# A nanobody against a DUF6894 family protein

The target was a DUF6894 family protein from Microvirga massiliensis.

Target sequence: MARFYFHLVGAHDVIPDKDGLEVGSLAETLAEVLKAIEELRRDNPSTSTEWRGWRLDVADQSGAVAFSINLDRFLQ

Starting nanobody, numbered sequentially along the chain: QVQLQESGGGLVQAGGSLRLSCAASGRTSSIDAMGWFRQAPGKEREFVAAINLETGSTYDADSVKGRFAISRDNAKNTVYLQMNSLKPEDTAVYYCAASLVEGSFGNEELYQYWGQGTQVTVSS

In silico complex, binder last:
Amino acid sequence: MARFYFHLVGAHDVIPDKDGLEVGSLAETLAEVLKAIEELRRDNPSTSTEWRGWRLDVADQSGAVAFSINLDRFLQ
Amino acid sequence: QVQLQESGGGLVQAGGSLRLSCAASGRTSSIDAMGWFRQAPGKEREFVAAINLETGSTYDADSVKGRFAISRDNAKNTVYLQMNSLKPEDTAVYYCAASLVEGSFGNEELYQYWGQGTQVTVSS
């Protein structure tokens, strides 16, 4: 188990995840996150304007980014 | 939501060349990177090469550096693997893979979509 932090990062704003989440498998967590993103996009037409320029940085406890998801790539 | 189809595999003599293609279909705008992995009989699957579809930056495994080159054609949603100076040890099933996240490089756990594979056989 390791704690990862899911920060939302925009051009001028950061919405930091101060709590983090204990995860057992980073790959499995990534799959769940991607599924949630698709559900939010499908269910919320406003995502096309609200997600432009935003990314999700998944960082470890030291602040090192393990991977990032560019949210605007999920816009149609 | 993303489907990958490899092509271009086959039998080739040592020293020869082959070009693999991987066509992506479905929700391709979400793809950040595409890459090639290979698995020889009795061995673990290993990374070959990857390309970031927006920037064109490439990453190659040391074992193929200088001999293989990955490239892209974004208009066709296709990536290619040009394989030159082929050796019998390059014999493997070659898999195309796609990643939705930045930072995947050669880490297969960060690739969400995989093709069925295409056989490359290099004879001496």

Every structure and outcome here was computed, and none was measured.

## CDR3 and the target's strand

We began with V101I and G103L. The binder's Val101 sat against target Leu30, Phe67 and Ile69, while Gly103 grazed target Ala66. Carrying both mutations, the modelled complex appeared far less stable than the incumbent, our best design so far. No reliable pose emerged. Both mutations added bulk, so crowding was a plausible cause.

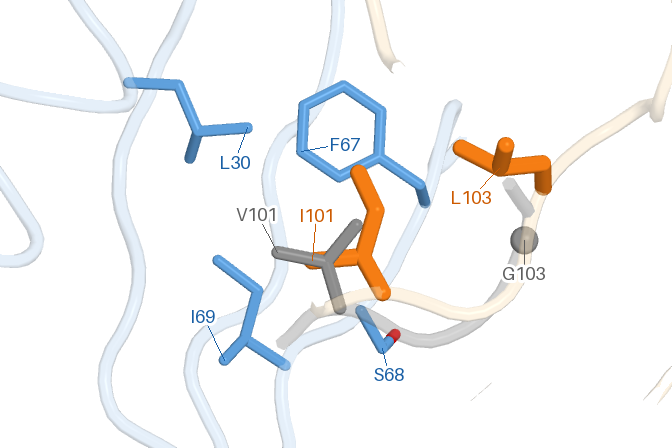
V101I and G103L near target Leu30, Phe67, Ser68 and Ile69, with old side chains gray, new ones orange and target residues blue. Dashes in these pictures mark polar contacts in a single prediction; the text follows the consensus of the predictions, so the two can differ.

Next came S29A, E102D and G103L. The binder's Glu102 made a backbone-to-backbone hydrogen bond with target Ser68; Ser29 and Gly103 brushed target Arg73 and Ala66, respectively. Grafting these onto the incumbent greatly loosened its predicted grip. The pose was again uncertain. Replacing flexible glycine might have strained the neighboring backbone pairing, though G103L was never tested alone.

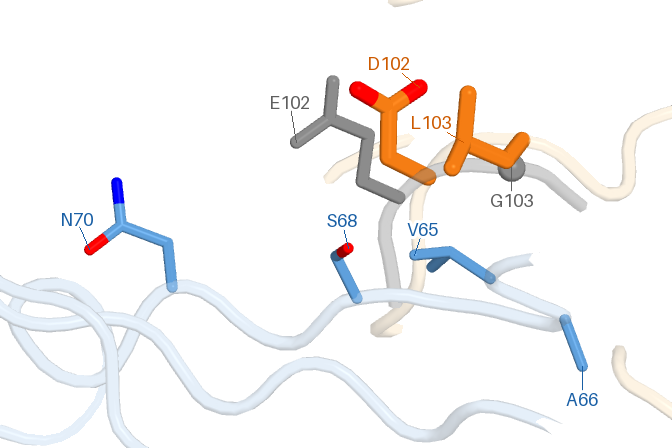
E102D and G103L near target Val65, Ala66, Ser68 and Asn70.

The I31F, E109R mutant changed Ile31, at the fringe of target Arg73, and Glu109, which rested on target Ala27. It was predicted to be a weaker binder than the incumbent. Both new residues kept those contacts, and the binder's Asp32 gained a hydrogen bond to target Asn70, so the contacts did not explain the decline.

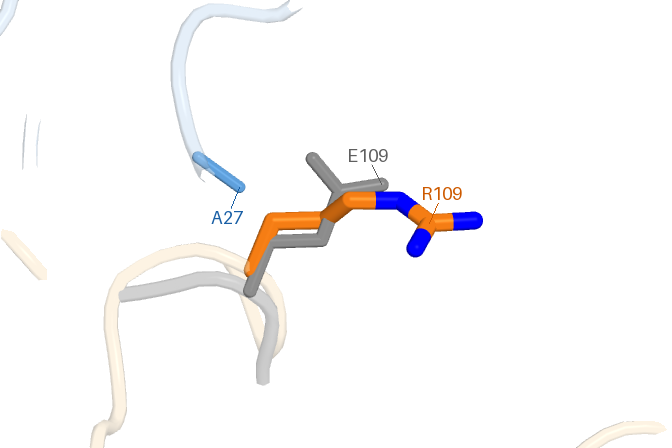
E109R beside target Ala27.

Then we paired V101I with E102Y, altering the valine on target Leu30, Phe67 and Ile69 and the glutamate along target Ser68. The computed complex appeared far less stable than the incumbent and had no dependable pose. Tyrosine can make the same backbone bond, so side-chain size at either position was a likelier problem.

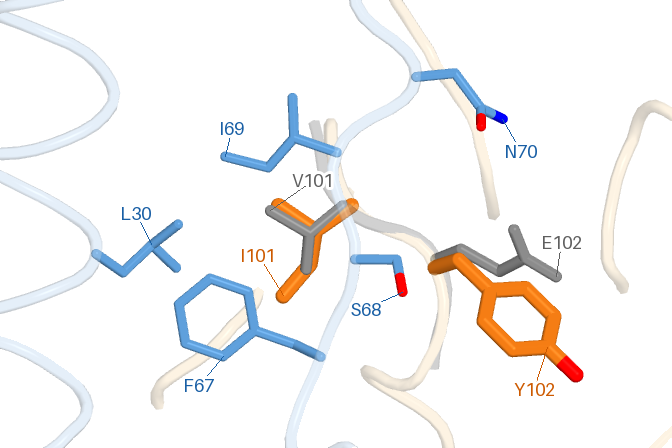
V101I and E102Y near target Leu30, Phe67, Ser68, Ile69 and Asn70.

## Around target Arg73 and Phe74

S29T and D32N both concerned target Arg73, which the binder's Ser29 skimmed and Asp32 held in a salt bridge. Grafting them on left the predicted grip about unchanged. Thr29 stayed peripheral, while Asn32 hydrogen-bonded to and lay against the arginine; the binder's Arg27 and Leu100 lost their contacts with target Phe74. A neutral polar partner apparently sufficed here, perhaps because the binder's Glu54 also paired with Arg73.

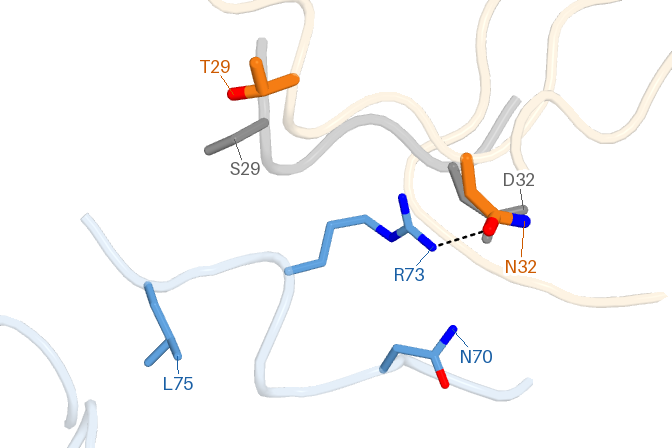
D32N and S29T near target Asn70, Arg73 and Leu75.

The next mutant combined S30I, E108I and Q112S. The binder's Ser30 had just reached target Arg73 and Phe74, Glu108 had no persistent contact, and Gln112 leaned on target Leu34. It was a stronger predicted binder and became the incumbent, carrying all three forward.

Ile30 now nestled against target Phe74, Ile108 stayed clear, and Ser112 only grazed target Leu30 and Leu34. The binder's Glu109 also gained contact with target Leu26. Covering an aromatic ring with isoleucine was an attractive explanation, but no mutation was isolated.

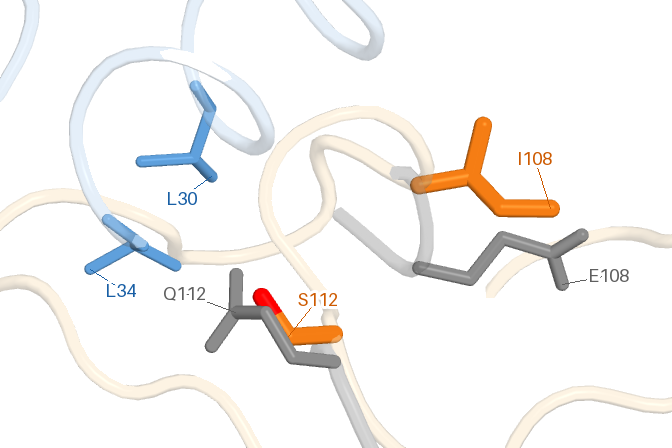
Q112S and E108I, with target Leu30 and Leu34.

S29P and L100N replaced a serine bordering target Arg73 and a leucine lying on target Leu34 and Phe74. With these, the modelled complex appeared far less stable than the incumbent. It could not be placed confidently. A polar amide would suit that greasy patch poorly, and proline might also have distorted CDR1.

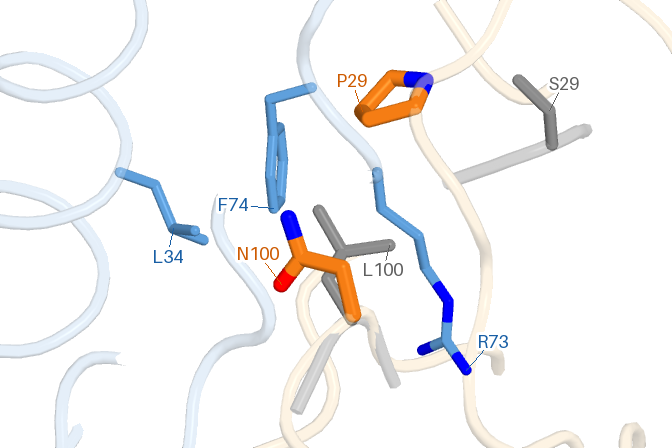
L100N and S29P laid onto the earlier design's pose, near target Leu34, Arg73 and Phe74.

## The target's helices and neighboring residues

We then tried R27N with G103W. The binder's Arg27 formed a salt bridge with target Glu38, despite the like charge of target Arg41 nearby, and hydrogen-bonded to the backbone of target Phe74 and Gln76. Gly103 lay lightly on target Ala66. Grafting on this pair sharply loosened the predicted grip, and no clear pose remained. Asparagine lacks arginine's reach and charge, while tryptophan may not have fitted.

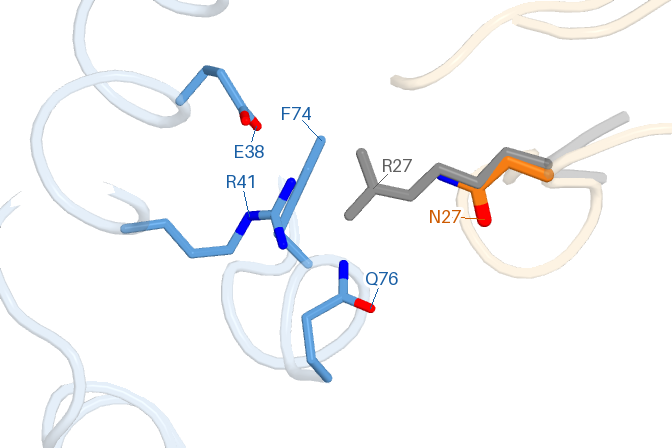
R27N near target Glu38, Arg41, Phe74 and Gln76.

R27M and L100E changed that same arginine and the leucine on target Leu34 and Phe74. This mutant was expected to bind far more weakly than the incumbent, and its placement was unresolved. Methionine offered length without charge, while glutamate put charge against a nonpolar surface; either could have been costly.

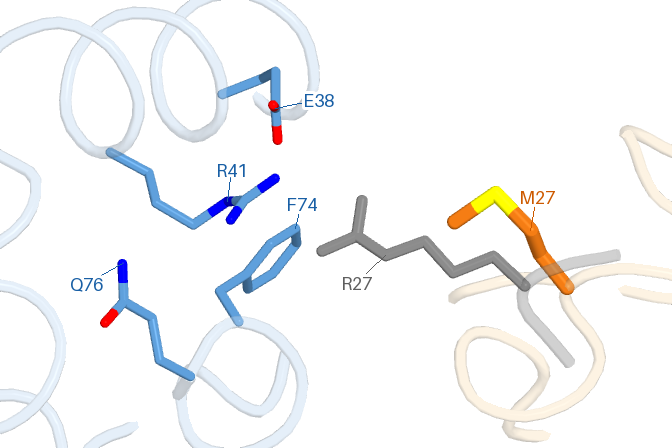
R27M near target Glu38, Arg41, Phe74 and Gln76.

With L53W, S104P and S112T, we changed two binder residues lacking steady contacts and Ser112, at the edge of target Leu30 and Leu34. The computed complex appeared about as stable as the incumbent, which we kept. Trp53 stayed clear, Pro104 brushed target Ala66, and Thr112 settled against target Leu34. These margins seemed tolerant of change.

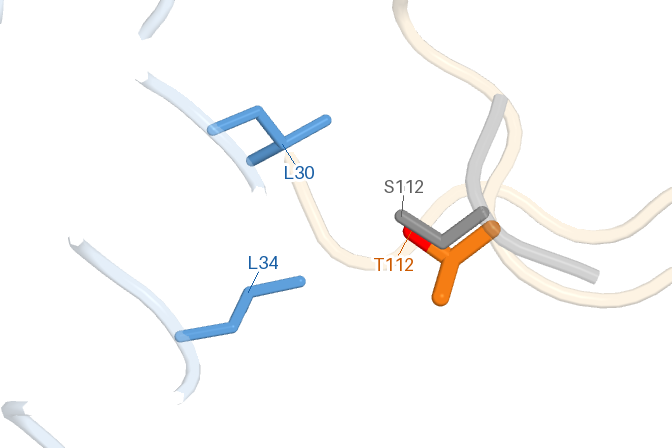
S112T beside target Leu30 and Leu34.

R27L and L100G returned to the binder's partner for target Glu38 and its cover for target Leu34 and Phe74. Grafting them onto the incumbent greatly weakened its predicted hold. No trustworthy pose was found, plausibly because leucine could not form the salt bridge and glycine left no side chain to bury.

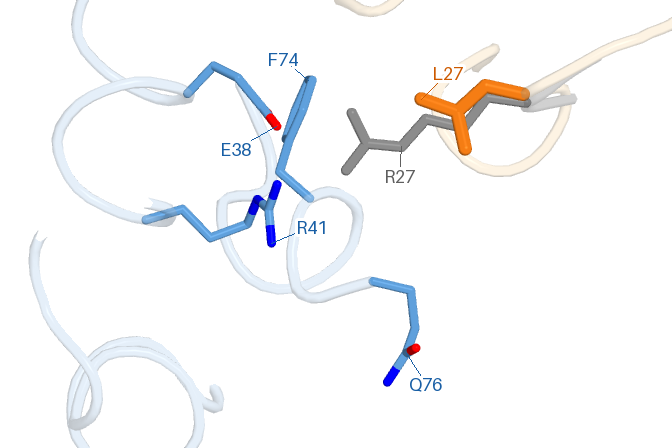
R27L laid onto the earlier design's pose, near target Glu38, Arg41, Phe74 and Gln76.

R27D and V101F altered the arginine facing target Glu38 and the valine on target Leu30, Phe67 and Ile69. The mutant was a far weaker predicted binder than the incumbent, without a settled pose. Aspartate could repel Glu38, and phenylalanine, like isoleucine earlier, might have overfilled the valine's site.

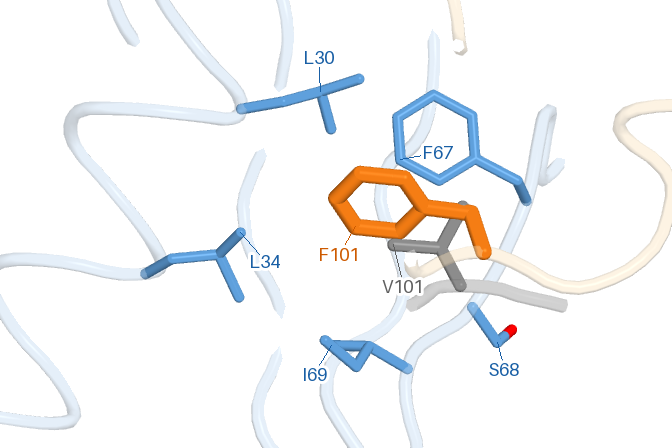
V101F among target Leu30, Leu34, Phe67, Ser68 and Ile69.

## Along CDR3 and across to CDR1

S99M and F105L changed two CDR3 residues with no lasting target contact. Carrying them, the modelled complex appeared more stable than the incumbent, and both were carried forward. Neither new residue made steady contact, and the binder's Arg27 lost its hydrogen bond to the target's Gln76 backbone. The contacts did not explain the gain; an effect on loop shape was only a guess.

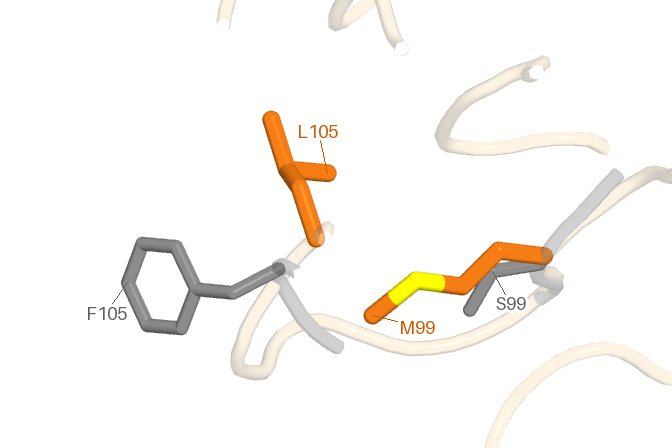
S99M and F105L, with no target residue close enough to be drawn.

Next were R27Q and E102P. The binder's Arg27 still bridged to target Glu38, while Glu102 hydrogen-bonded to target Asn70 and the Ser68 backbone. Grafting these onto the new incumbent greatly loosened its predicted grip and left the pose in doubt. Glutamine removed the charge, and proline, which has no backbone NH, could have disrupted the strand pairing.

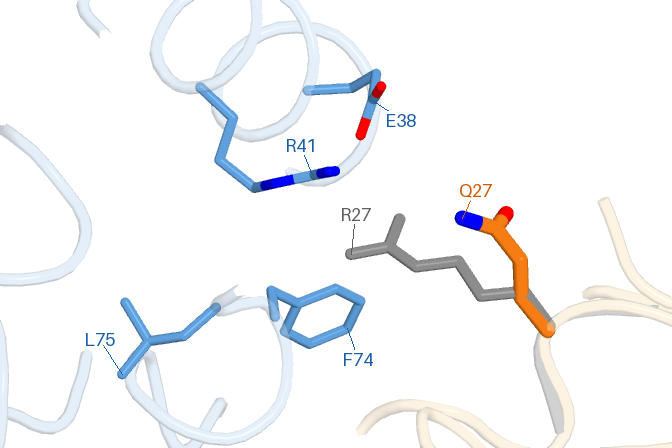
R27Q laid onto the earlier design's pose, near target Glu38, Arg41, Phe74 and Leu75.

E109D and L110E involved neighbors that both rested on target Leu26, with Leu110 also meeting target Phe67. This mutant was predicted to bind far more weakly than the incumbent. It gave no convincing pose. Burying a carboxylate in place of leucine seemed the likelier cause, though shortening residue 109 could have contributed.

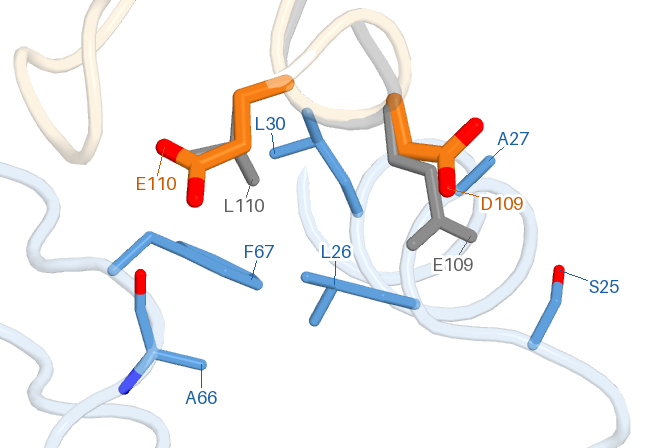
L110E and E109D laid onto the earlier design's pose, near target Leu26, Ala27, Leu30 and Phe67.

R27V, I31T and E109G replaced the binder residues that paired with target Glu38, grazed target Arg73 and lay on target Leu26, respectively. The computed complex appeared far less stable than the incumbent. Val27 had no steady contact, Thr31 remained marginal, and Gly109 only skimmed target Ala27 and Leu30. The binder's Leu100 also left target Phe74. Losing the arginine's interactions probably mattered, consistent with every other mutant that replaced it.

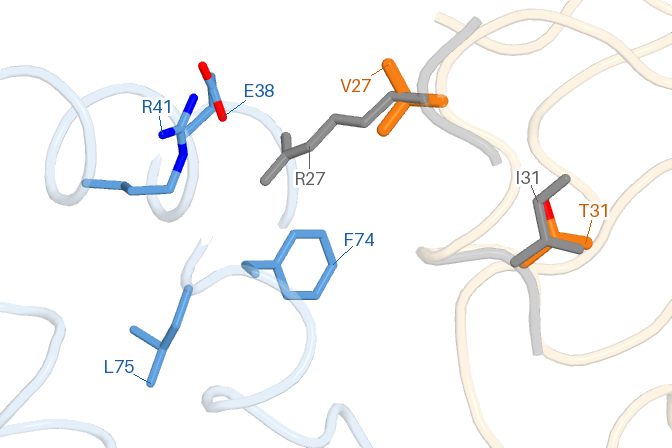
R27V and I31T near target Glu38, Arg41, Phe74 and Leu75.

D32L, L100Y and S112G changed the aspartate bridging to target Arg73, the leucine on target Phe74, and the serine bordering target Leu30 and Leu34. Grafting them on greatly loosened the incumbent's predicted grip.

Leu32 lay against target Arg73 without a salt bridge, and Gly112 lost contact. Tyr100 reached target Leu30, Leu34 and Phe74 and hydrogen-bonded to the Leu30 backbone. Those added contacts evidently were not enough. Unlike the earlier asparagine, Leu32 offered the arginine no polar partner, which may have hurt.

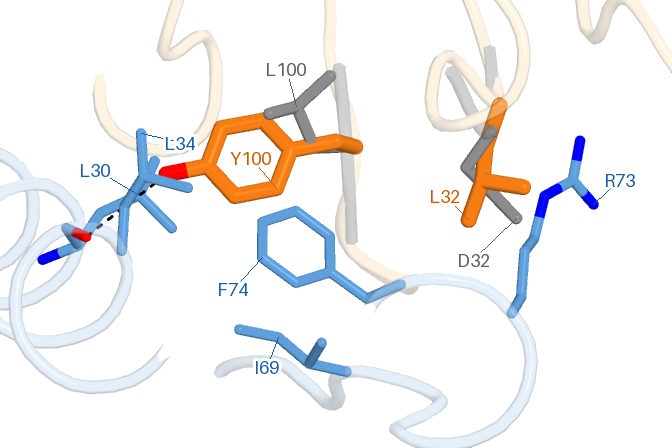
L100Y and D32L near target Leu30, Leu34, Ile69, Arg73 and Phe74.

## What this target wants

The best design carried S30I, S99M, F105L, E108I and Q112S. Its predicted binding was far better than the starting nanobody's, with moderate confidence in the modelled interface.

Final sequence: QVQLQESGGGLVQAGGSLRLSCAASGRTSIIDAMGWFRQAPGKEREFVAAINLETGSTYDADSVKGRFAISRDNAKNTVYLQMNSLKPEDTAVYYCAAMLVEGSLGNIELYSYWGQGTQVTVSS

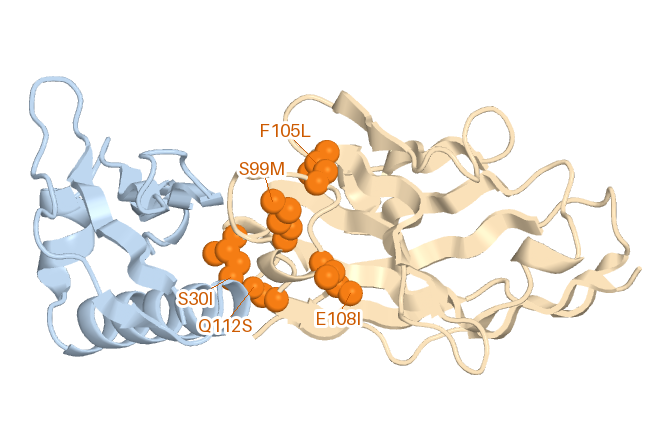
The whole final complex, with the target pale blue, the binder pale orange and side chains that differ from the start as orange spheres.

Because mutations always came in groups, the lessons for individual positions remain inferences. The predictions favored a hydrophobic center: binder Val101 against target Leu30, Phe67 and Ile69, Leu110 against target Leu26 and Phe67, and Leu100 and Ile30 against target Phe74. Beside it, they favored Glu102 pairing with the target's Ser68 backbone and hydrogen-bonding to target Asn70, with glycine at binder position 103.

Around that center, they favored a long, positive side chain, binder Arg27, for target Glu38, and acidic partners, binder Asp32 and Glu54, for target Arg73, although asparagine was tolerated at 32. Binder positions 53, 104 and 112 allowed some variation.

The predictions argued against replacing the binder's Arg27 or Glu102, enlarging its Val101 or Gly103, swapping its Leu100 for a polar, tiny or bulky residue, or putting a charge in place of its Leu110.